# Redesigning a nanobody against a CsgD family regulator

The target is a DNA-binding CsgD family transcriptional regulator from Pseudonocardiaceae, possibly just one domain of it. The binder is a 124-residue nanobody.

Target sequence: MTDTYVVLAKRWKRGWELHVEGVGVTQANTLSKAEAVAREYIAFALDLEDENSFEVDVVPQLDAKLAEQVRSARADVRDAERRQREAAAKQREVAKKLGTSGLSGREIAAVLGLTPQRVSQLIGGSARK

Starting design: QVQLVESGGSLVQPGGSLRLSCAASGRTSSIYIIGWFRQAPGKEREFVAAILWRSGITNYADSAKGRFTLSRDNTKNTVYLQMNSLKPDDTAVYYCAALGGYGYYDDPSSYNYWGQGTQVTVSS

Predicted complex (target, then binder):
């Protein structure tokens, strides 16, 4: 089992404090640099030659209200993406049924309010004129 | 156990460029970060830029961003501070320092070893 170091990233006035559990504290200018900075710090502090011999898990600390807002926003995006995938699947199913009933690609597009190109993508394979 | 020697400080005109060097010797395995600080007469020592020894990840003070570039020569244990578009406000003694333990890269009290300083003067 590979060791994992949990890094609590705390926002402060000069960027992010990186609290590495059981090791110490360092800092990064941006959260995007936090893993790389923490990895080098851990290797230095523990005198490890191979920086890739362990895992780093950076966990941002946000206040409870803001953290809930972030979770809610992400959930909303995921739900919208799911609904979009479901709608696309429904369109695909109906387009295929219309094709089996004898409608041309252009007729299917007219019925569904889509372009003929989009209908061709939905029902797969080579486009037929 | 770490010795740092700065060089390259000079008198230059506004808009000019300089390249400062910081040569590290001794137990260089005990270096985590190399930082550059500067101190103008009557002012406190000010963070300029820092570089993580192994990775070369850099951080810059707002006053240095876009004008200064910090880099490391892997073969010479030397760090370079390229300073472009110099202004009179950049006039100061520039210090190289090594952080070899616990601390913050922009806090001079975190640094264990200091060079002697090199004077940079920007004047018309």
């Amino acid at each position: 089992m590979t060791d994992t170091y949990v890094v609590l990233a705390k926002r402060w006035k000069r960027g992010w404090e990186l609290h590495v559990e059981g090791v110490g504290v360092t800092q990064a200018n941006t959260l995007s640099k936090a893993e790389a900075v923490a990895r080098e710090y851990i290797a230095f502090a523990l005198d490890l030659e191979d920086e890739n011999s362990f895992e780093v898990d950076v966990v941002p600390q946000l206040d409870a209200k803001l953290a809930e807002q972030v979770r809610s926003a992400r959930a909303d995006v995921r739900d919208a993406e799911r609904r979009q995938r479901e709608a696309a699947a429904k369109q695909r199913e109906v387009a295929k049924k219309l094709g089996t009933s004898g409608l041309s690609g252009r007729e299917i597009a007219a019925v569904l309010g889509l372009t003929p190109q989009r209908v061709s993508q939905l029902i797969g394979g080579s486009a037929r004129k | 156990q770490v010795q740092l020697v700065e060089s390259g400080g000079s008198l230059v005109q506004p808009g000019g460029s300089l390249r400062l060097s910081c040569a590290a010797s001794g137990r260089t395995s005990s270096i985590y970060i190399i930082g550059w600080f500067r101190q103008a007469p009557g002012k406190e020592r000010e963070f300029v830029a820092a570089i993580l020894w192994r990775s070369g990840i850099t951080n810059y003070a707002d006053s240095a961003k876009g004008r200064f570039t910090l880099s490391r020569d892997n073969t010479k244990n030397t760090v370079y501070l390229q300073m472009n578009s110099l202004k009179p406000d950049d006039t100061a003694v520039y210090y190289c320092a090594a952080l070899g333990g616990y601390g913050y890269y922009d806090d001079p009290s975190s640094y264990n070893y200091w060079g002697q300083g090199t004077q940079v003067t920007v004047s018309s």

Residues are numbered sequentially along each chain, without an antibody numbering scheme. All structures and effects here come from computation, not experiment.

The starting design uses all three binding loops. CDR1 and CDR2 lie against a target helix running through Lys33 to Phe44, while CDR3 covers the target's strand around Val25 and Gln27 and reaches its loop at Trp12 and Arg14. Each variant is made from, and compared with, the best design so far, and every substitution is in the binder.

1. Do Ile33Leu, Arg54Ser and Gly100Glu cost us anything in binding? Prediction: Yes, a great deal is lost. In CDR2, Arg54 lies along the target's Glu40 and Ala43, hydrogen-bonds to its Leu48 backbone and forms a salt bridge with its Glu51. Serine has neither that reach nor that charge. Binder Ile33 has no steady contact and Gly100 only grazes target Phe44. The variant cannot be placed reliably, and no one substitution can be blamed.

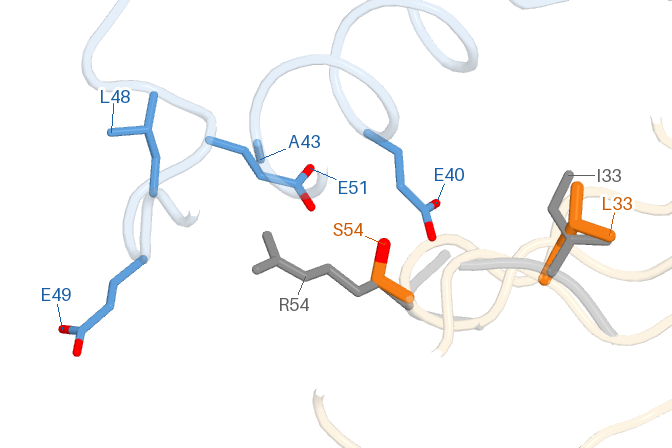
Arg54Ser and Ile33Leu laid onto the earlier pose near target Glu40, Leu48 and Glu51, with old side chains gray, new ones orange and target residues blue. Here and below, any dashes link polar atoms that lie close in one sampled model; some don't hold up in repeat predictions, and the text doesn't count them.

2. Is binding preserved, improved or reduced following Tyr105Thr? Prediction: Reduced. This CDR3 tyrosine rests against Gln27 on the target's strand. Threonine keeps a hydroxyl but offers much less surface, which may explain why no dependable pose emerges.

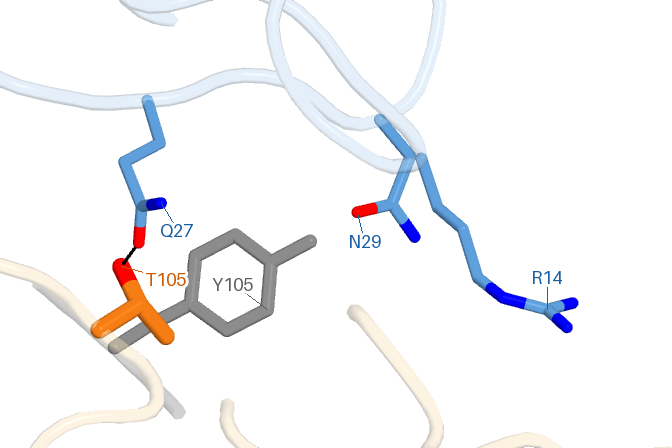
Tyr105Thr beside target Arg14, Gln27 and Asn29.

3. Would Tyr102Arg, Tyr104Pro and Asp106Ser tighten or loosen the grip? Prediction: Loosen it. Three CDR3 contacts change at once. Tyr102 covers target Gly24 and Val25; Tyr104 touches target Trp12, Glu17, Val25 and Gln27, with a hydrogen bond to Glu17; and Asp106 pairs with the positive charge of target Arg14. The new pose is uncertain, and the three effects cannot be separated.

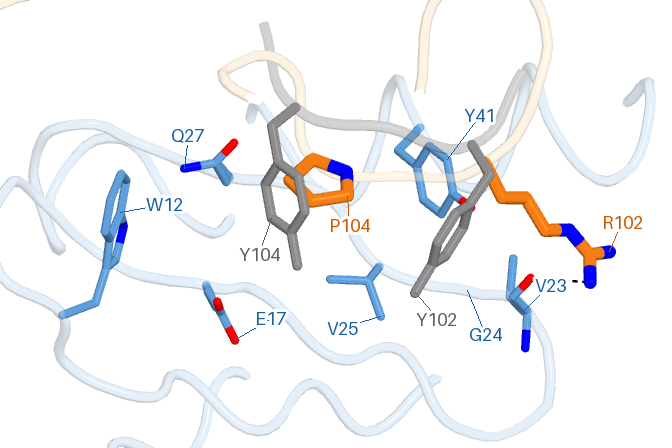
Tyr104Pro and Tyr102Arg near target Trp12, Glu17, Val25 and Gln27.

4. Is the Tyr104Arg variant worse at binding than the best design so far? Prediction: Yes, it is worse. Arginine could in principle replace the hydrogen bond to target Glu17 with a salt bridge, but no reliable pose supports this. A long, positive side chain may be unwelcome so near the target's Arg14.

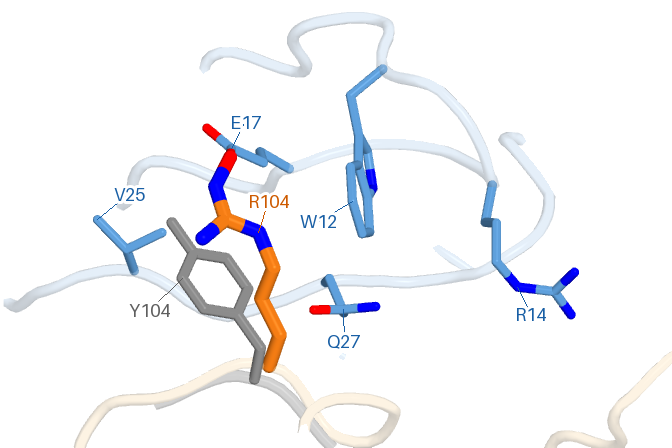
Tyr104Arg among target Trp12, Arg14 and Glu17.

5. Is there a binding cost to Arg54Leu, Gly100Glu and Tyr104Ile? Prediction: Yes, a large one. Leucine cannot make Arg54's side-chain bonds, isoleucine cannot hydrogen-bond to target Glu17, and glutamate brings charge near target Phe44. Any of these could contribute, and the binder's placement is unresolved.

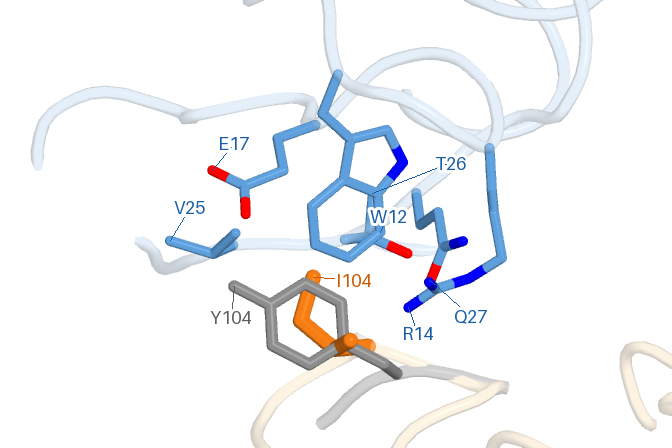
Tyr104Ile near target Trp12, Glu17, Val25 and Gln27.

6. Does Tyr32Val preserve, improve or reduce binding? Prediction: It reduces it sharply. This CDR1 tyrosine links two parts of the target, hydrogen-bonding to Thr26 on the strand while nestling against Glu40, Tyr41 and Phe44 on the helix. Valine is short and has no hydroxyl, so it probably does neither job well. This substitution alone leaves the pose in doubt.

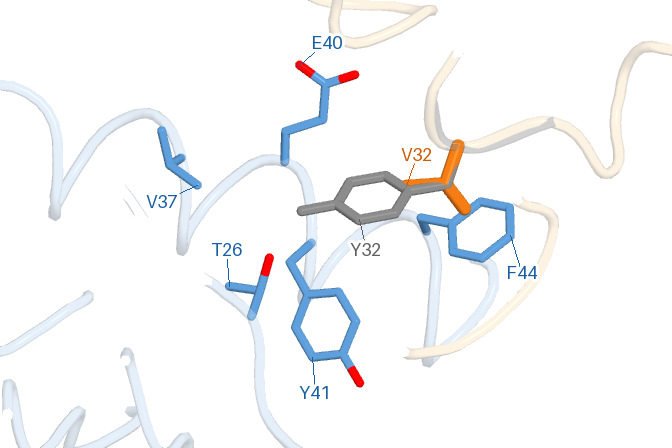
Tyr32Val laid onto the earlier pose, with target Thr26, Glu40, Tyr41 and Phe44.

7. Would Ile31Asn, Ile57Leu and Asp106Leu tighten or loosen the hold on the target? Prediction: Loosen it greatly. Binder Ile31 only brushes target Phe44, while Ile57 sits against Ala36 and Val37 on the target's helix. Leucine at 57 changes the shape of that contact, and leucine at 106 puts a nonpolar group where target Arg14 had a charged partner. With no trustworthy pose, the cause stays open.

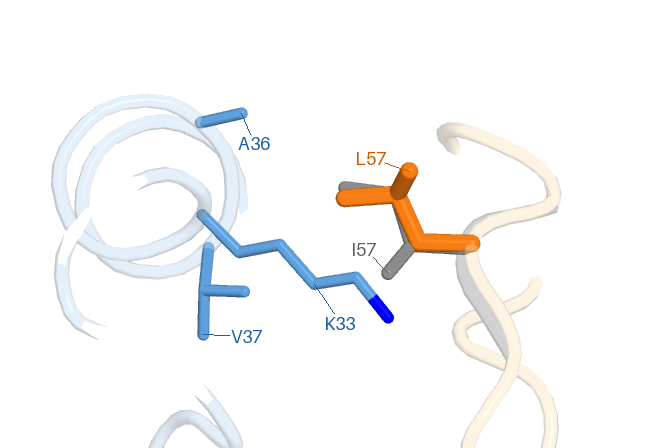
Ile57Leu laid onto the earlier pose, with target Lys33, Ala36 and Val37.

8. Is the variant with Tyr102Asp, Gly103Ser and Asp106Gln a worse binder? Prediction: No, it is about equivalent. Asp102 hydrogen-bonds to the target's Val25 backbone and Tyr41, and Ser103 makes a backbone-to-backbone bond with Val25. Gln106 gives up the salt bridge but stays against target Arg14 and bonds to target Gln27. Binder Asn59 gains contact with target Asn29, while Tyr104 loses touch with Gln27. Gains and losses seem to balance, and the starting design remains the best so far.

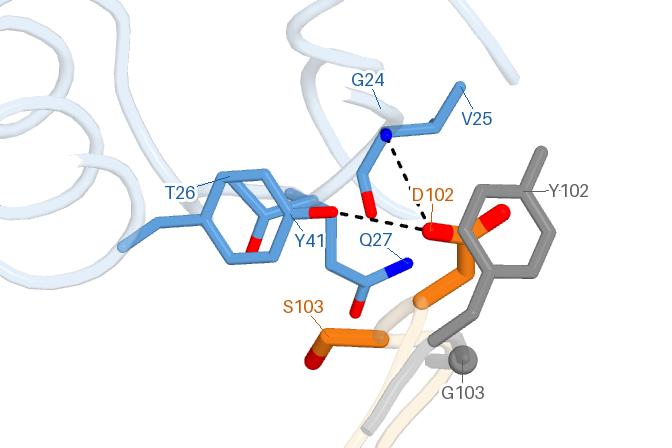
Tyr102Asp and Gly103Ser beside target Val25, Thr26 and Tyr41.

9. Do Trp53Asn, Asn59Tyr and Tyr102Gly cost us any binding? Prediction: No, binding is gained. Position 53 bonds to target Glu40 through its backbone, which asparagine does too. In CDR2, Tyr59 rests on target Asn29, which the shorter asparagine hardly reached. Gly102 gives up most of the old ring's contact, yet binder Gly103 gains a backbone bond with target Val25, Asp106 bonds to target Gln27, and Tyr32 sits closer against target Thr26. Removing bulk may let CDR3 settle onto the strand, though no substitution is tested alone. All three are carried forward.

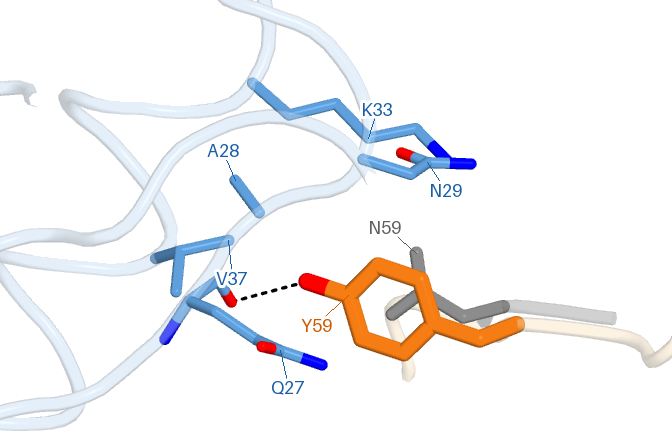
Asn59Tyr near target Gln27, Asn29 and Lys33.

10. Is binding preserved, improved or reduced following Tyr32Asn, Gly101Met and Tyr104Gly? Prediction: Greatly reduced. Asparagine is polar but cannot match Tyr32's broad contact with the target's helix. Methionine adds bulk where Gly101 skims target Tyr41 and Phe44, and Gly104 has no side chain. No firm pose results. The loss fits variant 6, although the other two substitutions may contribute.

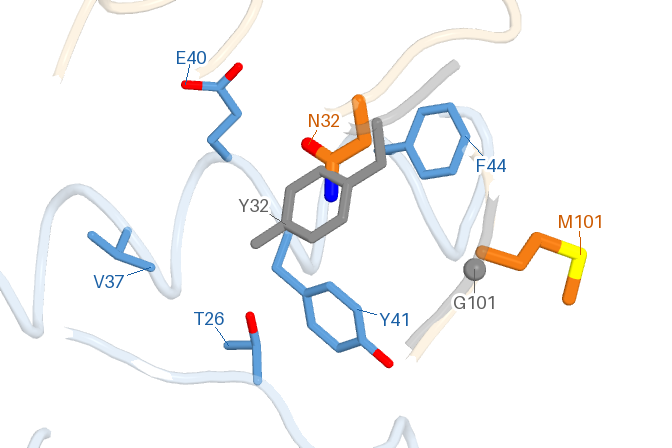
Tyr32Asn and Gly101Met near target Thr26, Tyr41 and Phe44.

11. Would Ser30Met, Ile31Val and Arg54Tyr tighten or loosen the grip? Prediction: Loosen it considerably. The two CDR1 residues make only glancing contact with target Phe44. Tyrosine at 54 is large but uncharged, so it cannot form the salt bridge with target Glu51. That is a plausible cause, but the pose is unreliable and three residues change together.

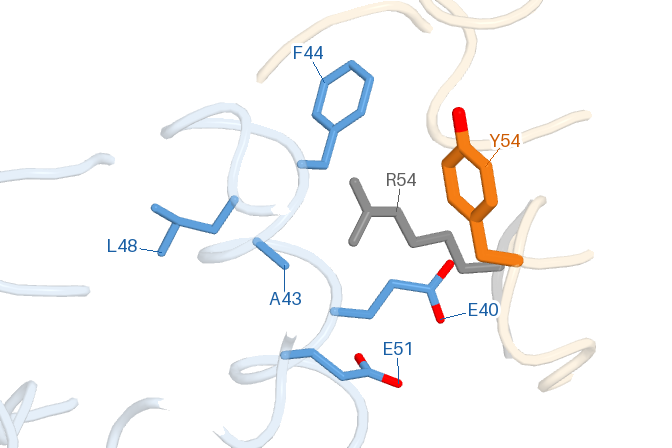
Arg54Tyr near target Glu40, Leu48 and Glu51.

12. Is the Arg54Ser, Gly103Arg and Asp106Arg variant worse at binding than the best design so far? Prediction: Yes, far worse. It removes the partner of target Glu51, adds a long side chain where the binder's backbone meets target Val25, and sets a positive charge against target Arg14. Each is chemically suspect, and no clear pose is available to tell them apart.

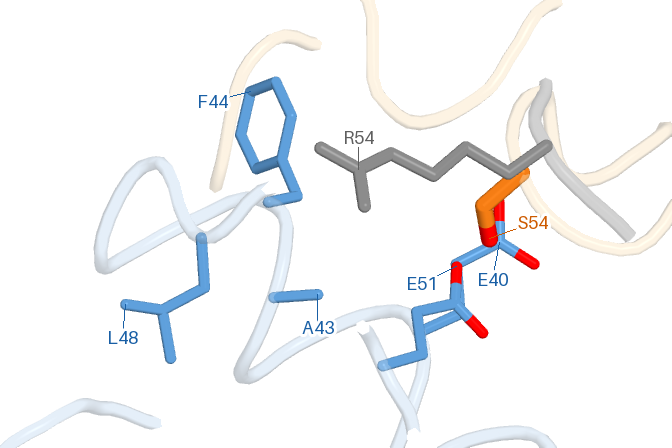
Arg54Ser laid onto the earlier pose, with target Glu40, Ala43, Leu48 and Glu51.

13. Does Tyr104Pro cost us anything in binding? Prediction: No, it gains binding. Proline only grazes target Trp12 and Gln27, and the tyrosine's hydrogen bond to target Glu17 disappears. So do the bonds from binder Gly103 to target Val25 and from Asp106 to target Gln27. The contacts do not explain the gain; perhaps proline stiffens CDR3 in a useful shape. It is carried forward. Variant 3 contains the same substitution in different company, so a poor combination need not rule out each of its parts.

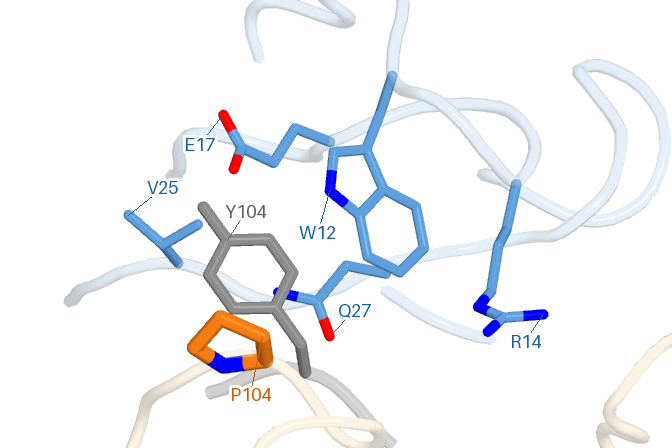
Tyr104Pro beside target Trp12, Glu17 and Gln27.

14. Do Gly100Val, Gly103Ser and Ser110Phe preserve, improve or reduce binding? Prediction: They reduce it heavily. The two glycines lightly touch the target, Gly100 at Phe44 and Gly103 at Val25 and Gln27, while binder Ser110 has no steady contact. The added bulk might reshape CDR3, but the pose is uncertain and the old contacts say little.

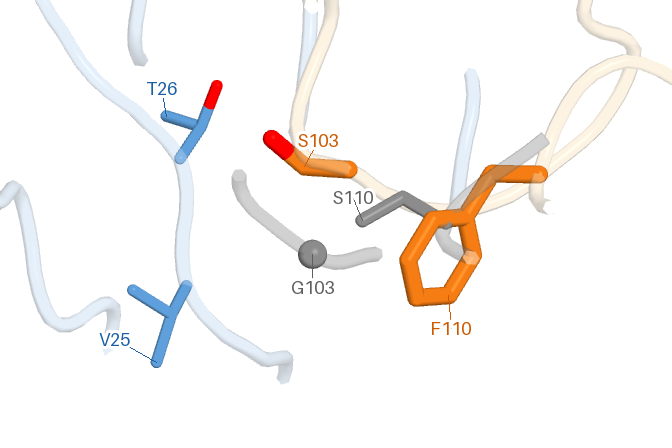
Gly103Ser and Ser110Phe, with target Val25 and Thr26.

15. Would Gly100Val, Gly101Asp and Gly103Ser tighten or loosen the grip? Prediction: Tighten it. Val100 and Asp101 merely brush target Phe44, and Ser103 brushes target Gln27. The gains appear elsewhere: binder Gly102 makes a backbone hydrogen bond to target Gln27, and Ile57 settles against target Val37. Replacing three flexible glycines may steady the loop. Variant 14 shares two of these substitutions, so the difference lies in having Asp101, lacking Phe110, or both. All three are carried forward.

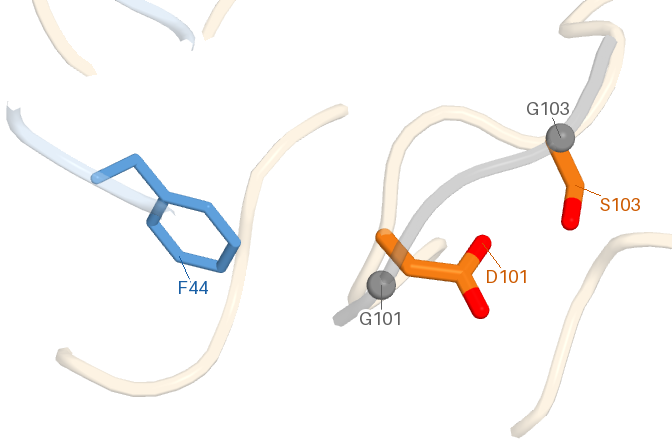
Gly101Asp and Gly103Ser, with target Phe44.

16. Is the variant with Leu52Lys, Gly102Met and Tyr105Thr a worse binder? Prediction: Yes, much worse. Lysine puts a charge where CDR2's Leu52 lies against target Val37 and Glu40. Methionine may crowd the backbone bond from position 102 to target Gln27. Threonine removes a ring that now spans target Trp12, Arg14 and Gln27 and hydrogen-bonds to Asn29. No convincing pose is found, and all three may contribute.

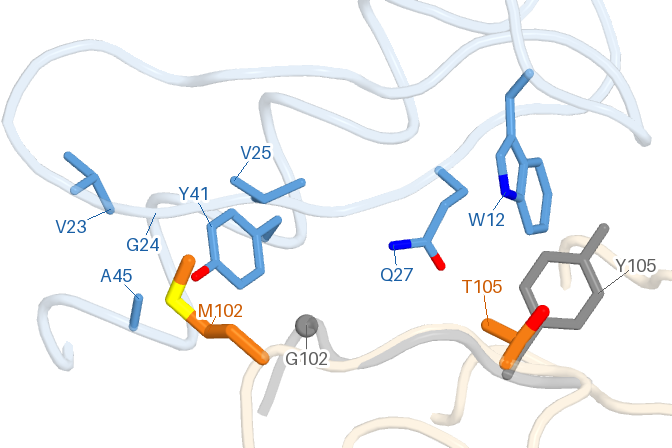
Gly102Met and Tyr105Thr laid onto the earlier pose, with target Trp12, Val25, Gln27 and Tyr41.

17. Does Tyr105Asn carry a cost in binding? Prediction: Yes, a large one. Asparagine hydrogen-bonds to target Gln27 but loses the tyrosine's broad contact and its bond to target Asn29. Binder Gly102 also loses its bond to Gln27, Asp106 its close fit against target Arg14, and Arg54 its contact with target Ala43. Together with variant 2, this suggests that a small polar group cannot stand in for the ring.

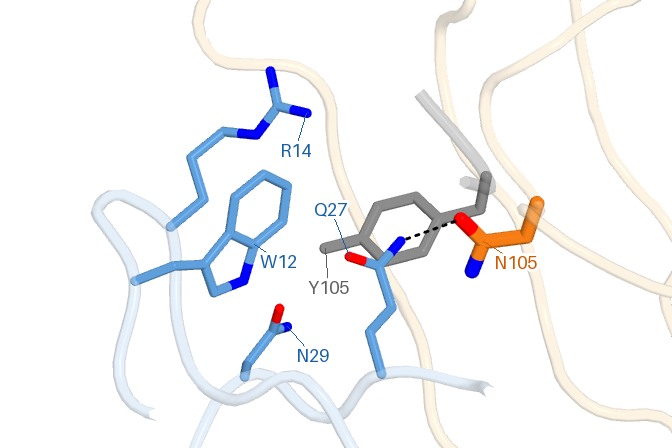
Tyr105Asn among target Trp12, Arg14, Gln27 and Asn29.

The best design overall is variant 15, which carries Trp53Asn, Asn59Tyr, Gly100Val, Gly101Asp, Tyr102Gly, Gly103Ser and Tyr104Pro. It is predicted to bind far better than the starting design, and its interface is modelled with confidence.

Final design: QVQLVESGGSLVQPGGSLRLSCAASGRTSSIYIIGWFRQAPGKEREFVAAILNRSGITYYADSAKGRFTLSRDNTKNTVYLQMNSLKPDDTAVYYCAALVDGSPYDDPSSYNYWGQGTQVTVSS

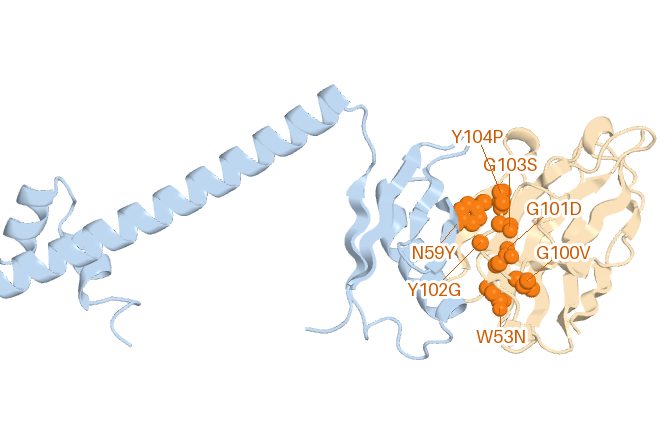
The whole final complex, with the target pale blue, the binder pale orange and side chains that differ from the start as orange spheres.

What does this target want from a binder? The predictions favor tyrosine at binder positions 32 and 105, where single substitutions give the clearest evidence. Tyr32 joins the target's Thr26 to its Tyr41 and Phe44, and Tyr105 covers its Trp12, Arg14 and Gln27 while bonding to Asn29.

In CDR2, they favor a long, positive arginine at 54 facing target Glu51, although it is only ever replaced alongside other residues. The final model also has nonpolar Leu52 and Ile57 against target Val37, a small polar Ser55 bonding to target Glu40, and Tyr59 reaching target Asn29 and the Gln27 backbone.

In CDR3, they favor compact residues, with glycine at 102 and proline at 104. Asp106 forms salt bridges with target Lys13 and Arg14, though glutamine is tolerated there in one combination. The predictions argue against shrinking Tyr32 or Tyr105 and against arginine at 104, and, less directly, against removing Arg54 or placing a nonpolar or positive side chain at 106.